Client: This site mixes greasy leucines, isoleucines and valines with charged arginines and glutamates. How does a binder cover the first kind while accommodating the second? The target is a Clp protease N-terminal domain-containing protein from Nocardiopsis, and the binder has 63 residues.

Target: MATVYTKQGRRVIELAVREAVDLRHDSIGSVHLLLGILRVDDSVAAPVLRSHGVTRAAVLAEVDQTRQRGKPGFWKEWRRSRNLALTEECRTSLEHAGGEALAHGCLIGPEHLLLGVLCEDHSEVWPLVCDLGRSPDQIFHQVHQMLDDPAGDTRGRARG

Starting binder: SIELYAHFDEDGNLYIYLIEPDKKTGTWSVEMWYFPADGGSNEASSENVKSLEEARELAKSQR

Here is the predicted structure of the unmutated complex.
Amino acid sequence: MATVYTKQGRRVIELAVREAVDLRHDSIGSVHLLLGILRVDDSVAAPVLRSHGVTRAAVLAEVDQTRQRGKPGFWKEWRRSRNLALTEECRTSLEHAGGEALAHGCLIGPEHLLLGVLCEDHSEVWPLVCDLGRSPDQIFHQVHQMLDDPAGDTRGRARG
Amino acid sequence: SIELYAHFDEDGNLYIYLIEPDKKTGTWSVEMWYFPADGGSNEASSENVKSLEEARELAKSQR
Repeated sequence: MATVYTKQGRRVIELAVREAVDLRHDSIGSVHLLLGILRVDDSVAAPVLRSHGVTRAAVLAEVDQTRQRGKPGFWKEWRRSRNLALTEECRTSLEHAGGEALAHGCLIGPEHLLLGVLCEDHSEVWPLVCDLGRSPDQIFHQVHQMLDDPAGDTRGRARG
Repeated sequence: SIELYAHFDEDGNLYIYLIEPDKKTGTWSVEMWYFPADGGSNEASSENVKSLEEARELAKSQR
């Protein structure tokens, strides 16, 4: 059975989980997806983010100031639960990424995940990008335009 | 709704199970991903099952 994520898309999710664990957070939010995207250097999404001044270091600095590390025992409880909690905004971001990928006839990759986290103007990502002095609108439109470019389309069917 | 199960083994390898409804077929998709501890190629498979409970059982049985 074929998966609906590209290898790079799965890598983003892996890294989001690892970022949440490294920060000792008990849930995965859209900010962790953003951190994961920034670590997949061979995608289109990460260089676009960095060219707009959205770097992993900058994002971590904002997250570290606004979140507390988990309580003692976080690792034991998390490992036992196996049902890692997605925030509602993160779940919505993943659903939007799926919709973007479907609309383009593609598997879900880092670009679609980036569009997903930027579709949620009430999410942690939108105000975080604004706080860095950058425009989430400009990033969204650039990525979306690159996906809509016929030459940049992801191969999901036979093409010359 | 999307469910995510994440498990680290003793060597630090990561297993992710992602469950979501497959609206086109009326079934549930279970994606099963494996990530070696030091990076490297991730591996993936998926299976569709008829119910959410079946999907959860599949994720637990794959460990």

Consultant: The binder lays a sheet against the target's helices and pairs one edge with the strand around target L84. All structures and binding effects here are computed predictions, not measurements. Mutations are always in the binder, and the residues they touch are the target's. Each step is compared with the baseline, the best design so far.

Client: The first step is L4I with L14I. L4 rests on I28 and L86 and makes a backbone hydrogen bond to L84, while L14 covers E14 and V17.

Consultant: Computed binding goes down. I4 keeps only L86, and I14 shifts to R18. Branching next to the backbone may fit these spots less well.

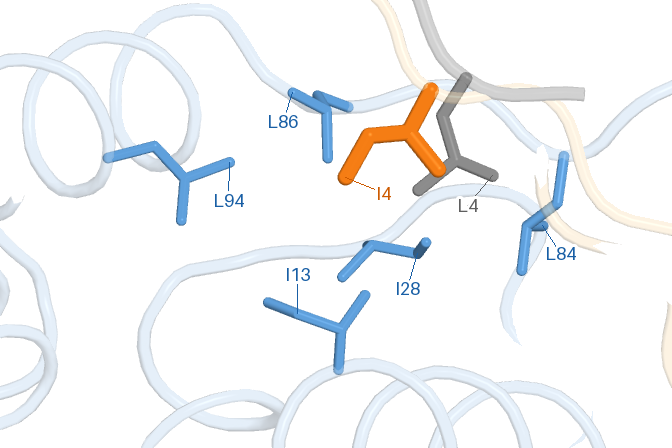
L4I near target I28, L84 and L86, with the old side chain gray, the new one orange and target residues blue. Only one of the repeated predictions is pictured each time, with dashes for its possible hydrogen bonds; only those that persist from model to model count as bonds in the text.

Client: What about I2N and L14Q? I2 lies against L86 and L94, and L14 against E14 and V17.

Consultant: Computed binding goes down again. N2 moves to R91, and Q14 hydrogen-bonds to R18. The polar replacements probably leave greasy surface uncovered.

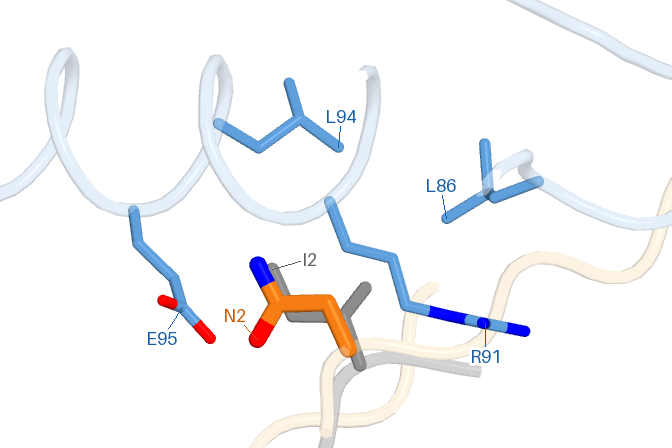
I2N beside target L86, R91, L94 and E95.

Client: Next are I2L and N42D. I2 touches L86 and L94, and N42 hydrogen-bonds to R10 and the backbone of K7.

Consultant: Computed binding goes up, and both mutations enter the baseline. L2 nestles against R91, L94 and E95, its backbone hydrogen-bonding to R91 and E95. D42 forms a salt bridge with R10. Either the reseated leucine or the charge pairing could be responsible.

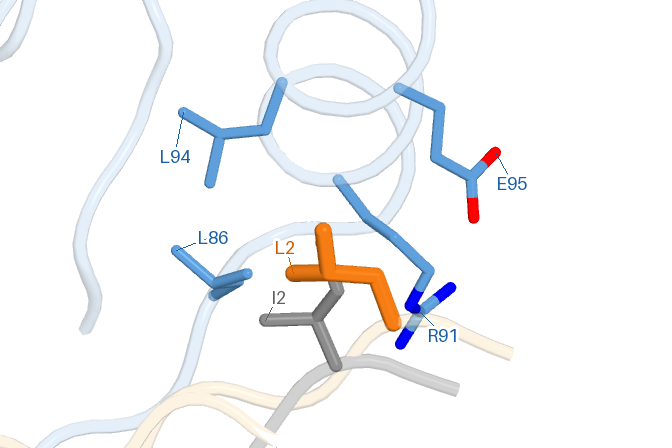
I2L among target L86, R91, L94 and E95.

Client: And L4F, W33Y and F35Q? L4 now rests on L86, W33 spans target Y5, R10 and I13, and F35 covers R10 and E14.

Consultant: Computed binding goes down sharply. F4 reaches I13, V17 and I28 as well, but Y33 loses I13, Q35 loses R10, and binder F8 leaves V21. The ring at position 4 may pry the sheet away, though the other mutations could share the blame.

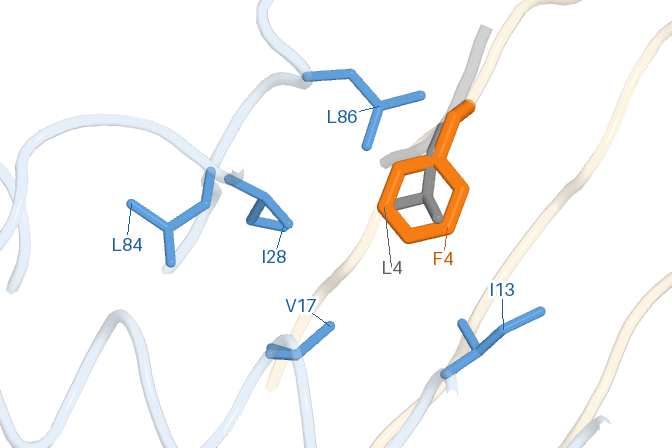
L4F with target I13, V17, I28, L84 and L86.

Client: How about I16M, L18Q and R63W? I16 touches I13, L18 meets target Y5, and R63 grazes N83.

Consultant: With these, computed binding goes down. M16 adds V17, Q18 hydrogen-bonds to target Y5, and W63 settles on N83. The contacts don't explain the loss, though partly burying a polar glutamine could be costly.

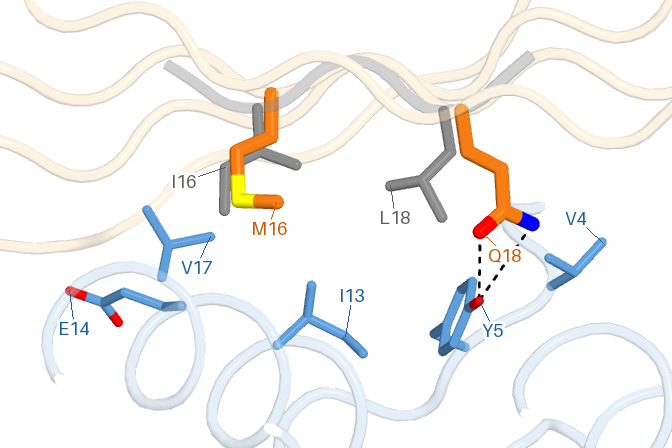
I16M and L18Q near target Y5, I13 and V17.

Client: Suppose I16M comes with D42L and N48R. I16 sits on I13, D42 pairs with R10, and N48 touches M1.

Consultant: Computed binding goes down a long way. M16 spreads over I13, E14 and V17, L42 trades the salt bridge for contact with K7, and R48 finds no lasting partner. Binder A6 loses V17 and its backbone bond to L84, so the longer methionine may be displacing the sheet.

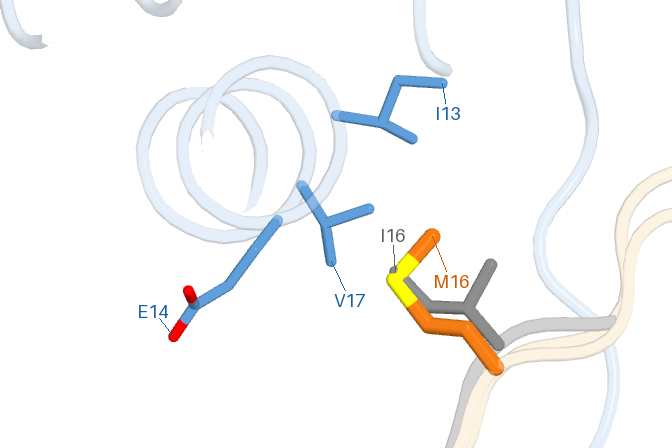
I16M against target I13, E14 and V17.

Client: What of I16V, F35Y and A44G? I16 contacts I13, F35 lies over R10 and E14, and A44 touches R10.

Consultant: Here computed binding goes down. V16 only brushes I13, Y35 keeps E14 and hydrogen-bonds to the backbone of R10, and G44 loses contact. Thinner cover over the arginine is a plausible cause, and glycine may also loosen the strand.

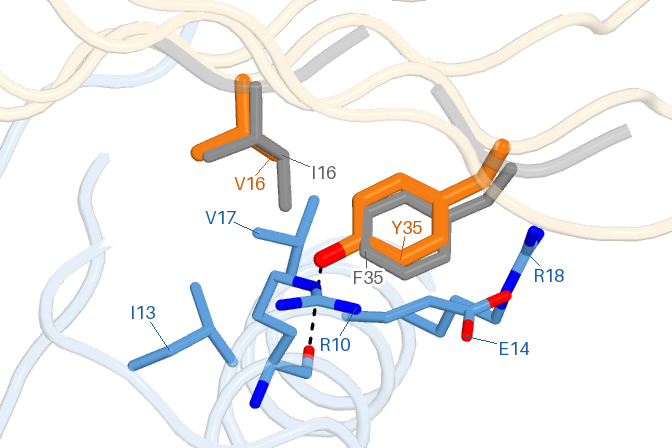
F35Y and I16V near target R10, I13 and E14.

Client: Now L4Q and F8H, where L4 meets L86 and F8 covers V17 and V21.

Consultant: Computed binding goes down steeply. Q4 stays on L86, while H8 keeps V21, loses V17 and gains a backbone bond to R82. Binder L2 also comes off L94. Polar groups probably suit this greasy stretch poorly.

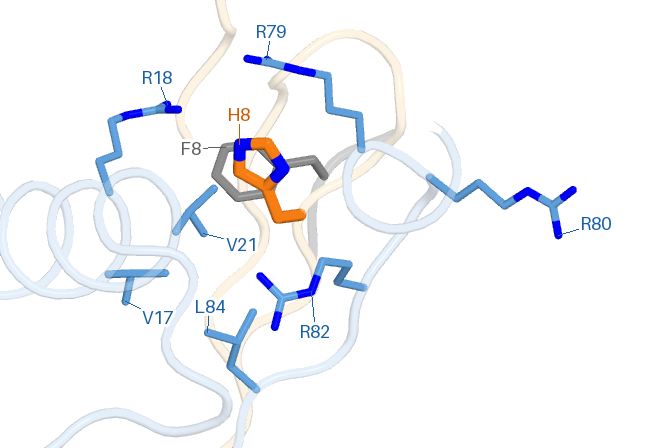
F8H near target V17, V21 and R82.

Client: What do A6L and L14F do? A6 touches V17 and pairs backbones with L84, and L14 lies on E14 and V17.

Consultant: They make computed binding go down heavily. F14 adds R18, and L6 touches V17 and L84 but loses the backbone bond. Extra bulk likely holds the strands apart.

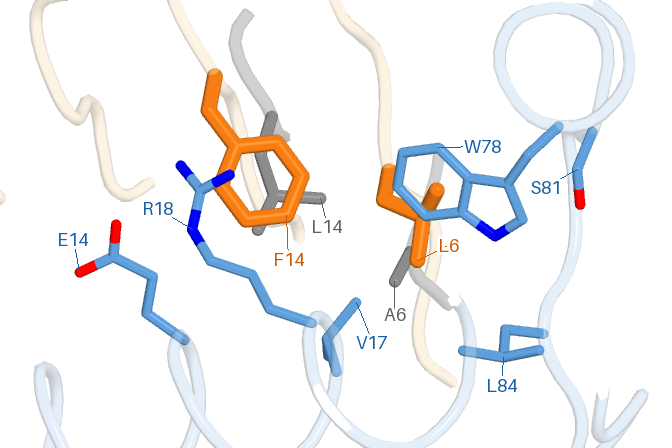
A6L and L14F near target E14, V17, R18 and L84.

Client: Then there are S1N, D42Y and S46M. S1 skims R91 and E95, D42 pairs with R10, and S46 touches M1 and hydrogen-bonds to its backbone.

Consultant: Computed binding goes down. N1 remains peripheral, Y42 leans on R10 with a neutral hydrogen bond, and M46 touches M1 without bonding to it. Giving up the charge pair may contribute.

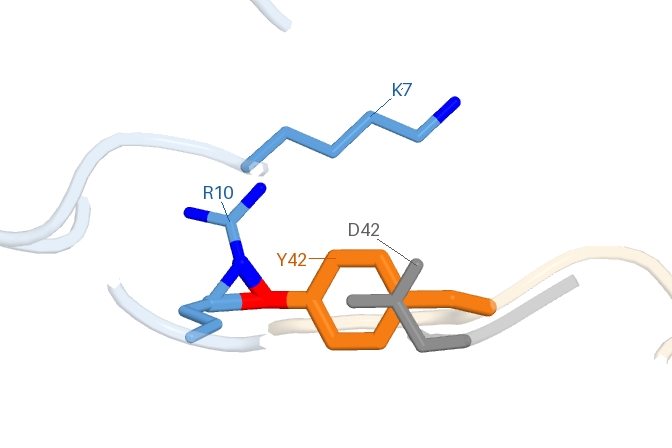
D42Y beside target K7 and R10.

Client: And E3V, L4Y and S45N? E3 has no regular partner, L4 rests on L86, and S45 just brushes M1 and T3.

Consultant: Computed binding goes down by a wide margin. V3 and N45 make no lasting contact, while Y4 meets I13, I28 and L86. As with phenylalanine, I suspect the ring is too bulky for position 4.

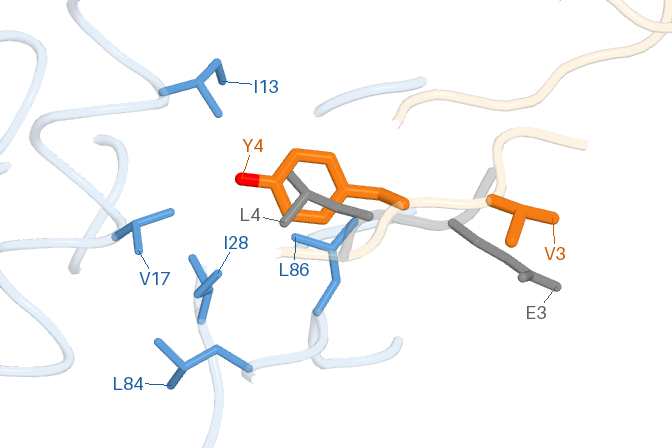
L4Y and E3V near target I13, I28 and L86.

Client: Consider L2T, E31K and R63K. L2 sits against R91, L94 and E95, E31 touches T3 and bonds to the backbone of V4, and R63 grazes N83.

Consultant: Computed binding holds about level, so the baseline stays. T2 hydrogen-bonds to E95, K31 bonds to the backbone of T3 and touches target Y5, and K63 approaches the like charge of R82. New polar contacts may offset the lost leucine packing.

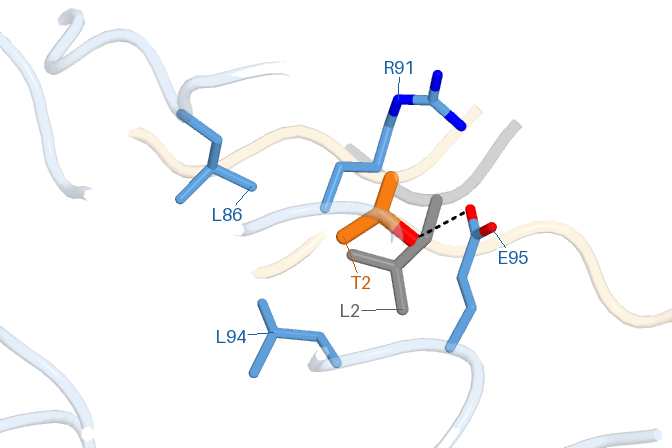
L2T near target R91, L94 and E95.

Client: What happens with F35E, A44E and S46D? F35 covers R10 and E14, A44 touches R10, and S46 bonds to M1.

Consultant: Computed binding goes down, despite salt bridges from E35 to R11 and R18 and from E44 to R10. D46 keeps the bond to M1. E35 sits near the like charge of E14 and no longer covers R10, which may outweigh those gains.

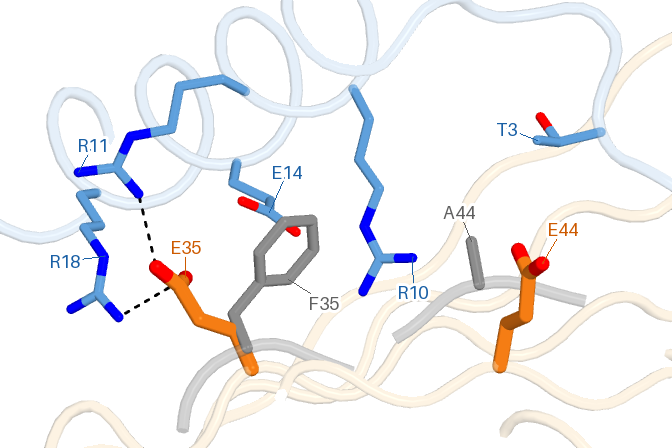
F35E and A44E near target R10, R11, E14 and R18.

Client: How do L2M, L4I and D9A fare? L2 contacts R91, L94 and E95, L4 contacts L86, and D9 has no steady partner.

Consultant: Computed binding goes down markedly. M2 lies on L86 and L94 but loses E95, I4 keeps L86, and A9 stays clear. Binder L14 slips off V17. L4I has now appeared in two losses, making it a suspect, though it is never tested alone.

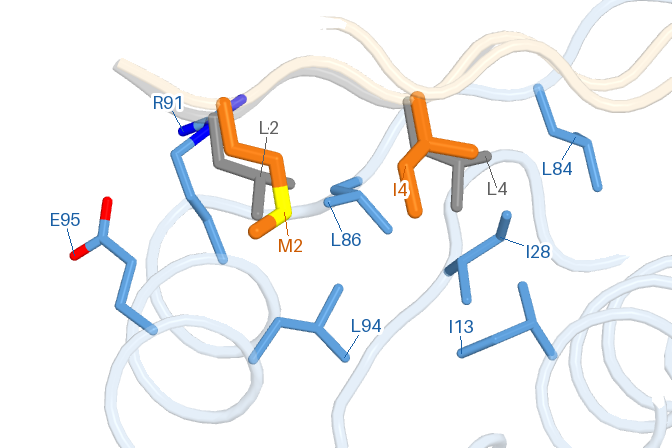
L2M and L4I near target L86, R91, L94 and E95.

Client: Take F35L, P36A and A44T. F35 lies across R10 and E14, P36 makes no regular contact, and A44 meets R10.

Consultant: For this set, computed binding goes down. L35 retains only E14, A36 grazes R18, and T44 stays on R10. Every replacement for F35 has given up packing against R10, suggesting that phenylalanine's flat face suits the arginine.

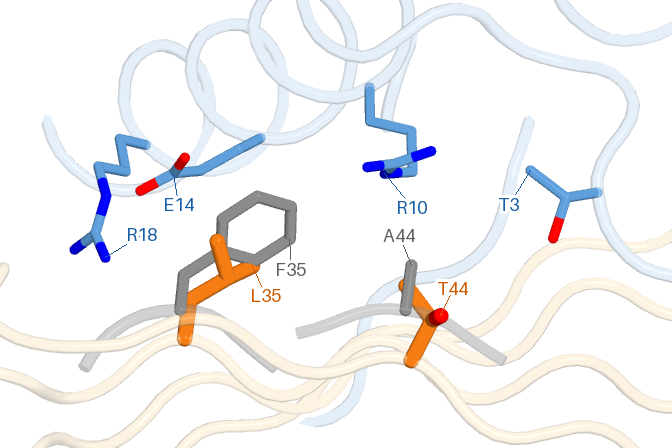
F35L and A44T near target R10, E14 and R18.

Client: What about Y5Q and E31D? Binder Y5 only skims L84, and E31 touches T3 and bonds to the backbone of V4.

Consultant: Computed binding is essentially unchanged, and neither is kept. Q5 still skims L84, while the shorter D31 keeps T3 but loses V4. That hydrogen bond seems dispensable.

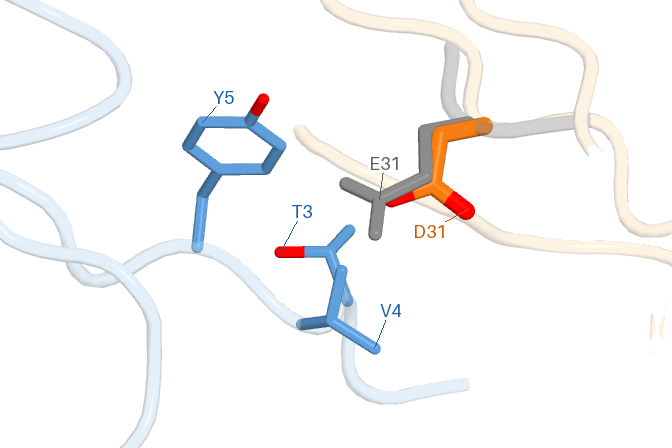
E31D beside target T3, V4 and Y5.

Client: Next come I16V, L18I and S46V. I16 touches I13, L18 meets target Y5, and S46 touches M1 and bonds to its backbone.

Consultant: Computed binding goes up, and all three join the baseline. V16 merely brushes I13, I18 keeps target Y5, and V46 lies across M1, A2 and T3. That broader packing may help, as may the strand preference of valine and isoleucine. I16V also appeared in a loss, so no single mutation can take the credit.

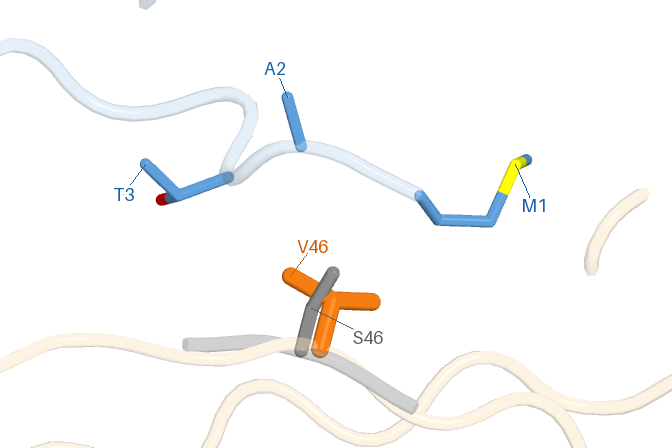
S46V against target M1, A2 and T3.

Client: And S41D, A44E and E57A? Of the old residues, only A44 has a steady contact, with R10.

Consultant: Computed binding stays about the same, as does the baseline. D41 and A57 remain clear of the target. E44 touches T3 and R10, but binder D42 loses its salt bridge, so gain and loss may cancel.

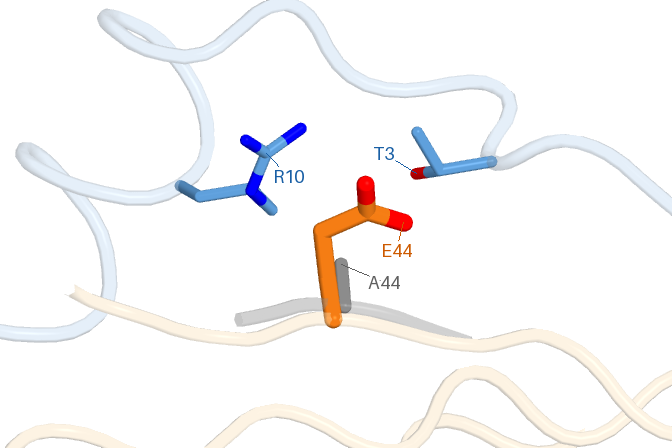
A44E near target T3 and R10.

Client: What about L4M, Y5N and A44E? L4 rests on L86, binder Y5 now touches A85, and A44 meets R10.

Consultant: Computed binding shows no real change, so these are left out. M4 touches I13 and L86, N5 skims N83 through A85, and E44 takes over the R10 salt bridge from binder D42. Flexible methionine apparently fits where rings may not, and a second acid seems only to compete for the arginine.

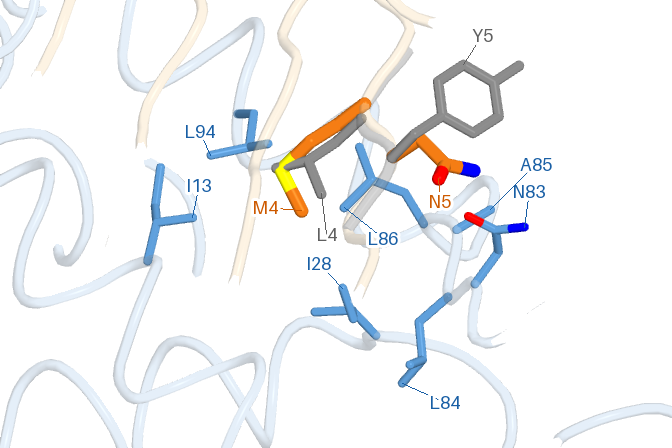
L4M and Y5N near target I13, N83, A85 and L86.

Client: Which design is best overall?

Consultant: The one carrying I2L, I16V, L18I, N42D and S46V. Its computed binding is far above that of the start, and its interface is predicted with confidence.

Final binder: SLELYAHFDEDGNLYVYIIEPDKKTGTWSVEMWYFPADGGSDEASVENVKSLEEARELAKSQR

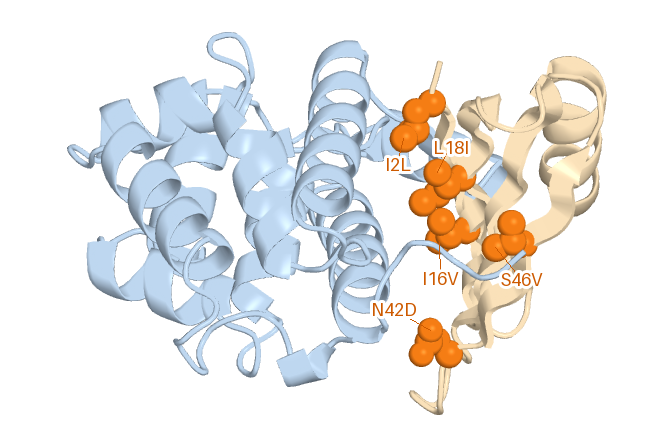
The final complex, with the target pale blue, the binder pale orange and side chains that differ from the start as orange spheres.

Client: So what does this target want from a binder?

Consultant: Although the mutations always come in groups, the predictions favor a close-fitting, mostly nonpolar sheet. Along its edge, they favor leucine at binder position 2 against target L94 and E95, leucine or methionine at 4 against L86, and a small alanine at 6, whose backbone pairs with L84. Binder F8 and L14 cover target V17, while W33 and F35 lie over target R10, with one acid nearby, as at 42. Compact branched side chains suit 16, 18 and 46, the last covering the target's N-terminus.

The predictions argue against rings, isoleucine or glutamine at 4, extra bulk at 6 or 16, and replacing binder F8, L14 or F35. Extra contacts or salt bridges are not expected to help when they disturb that close fit.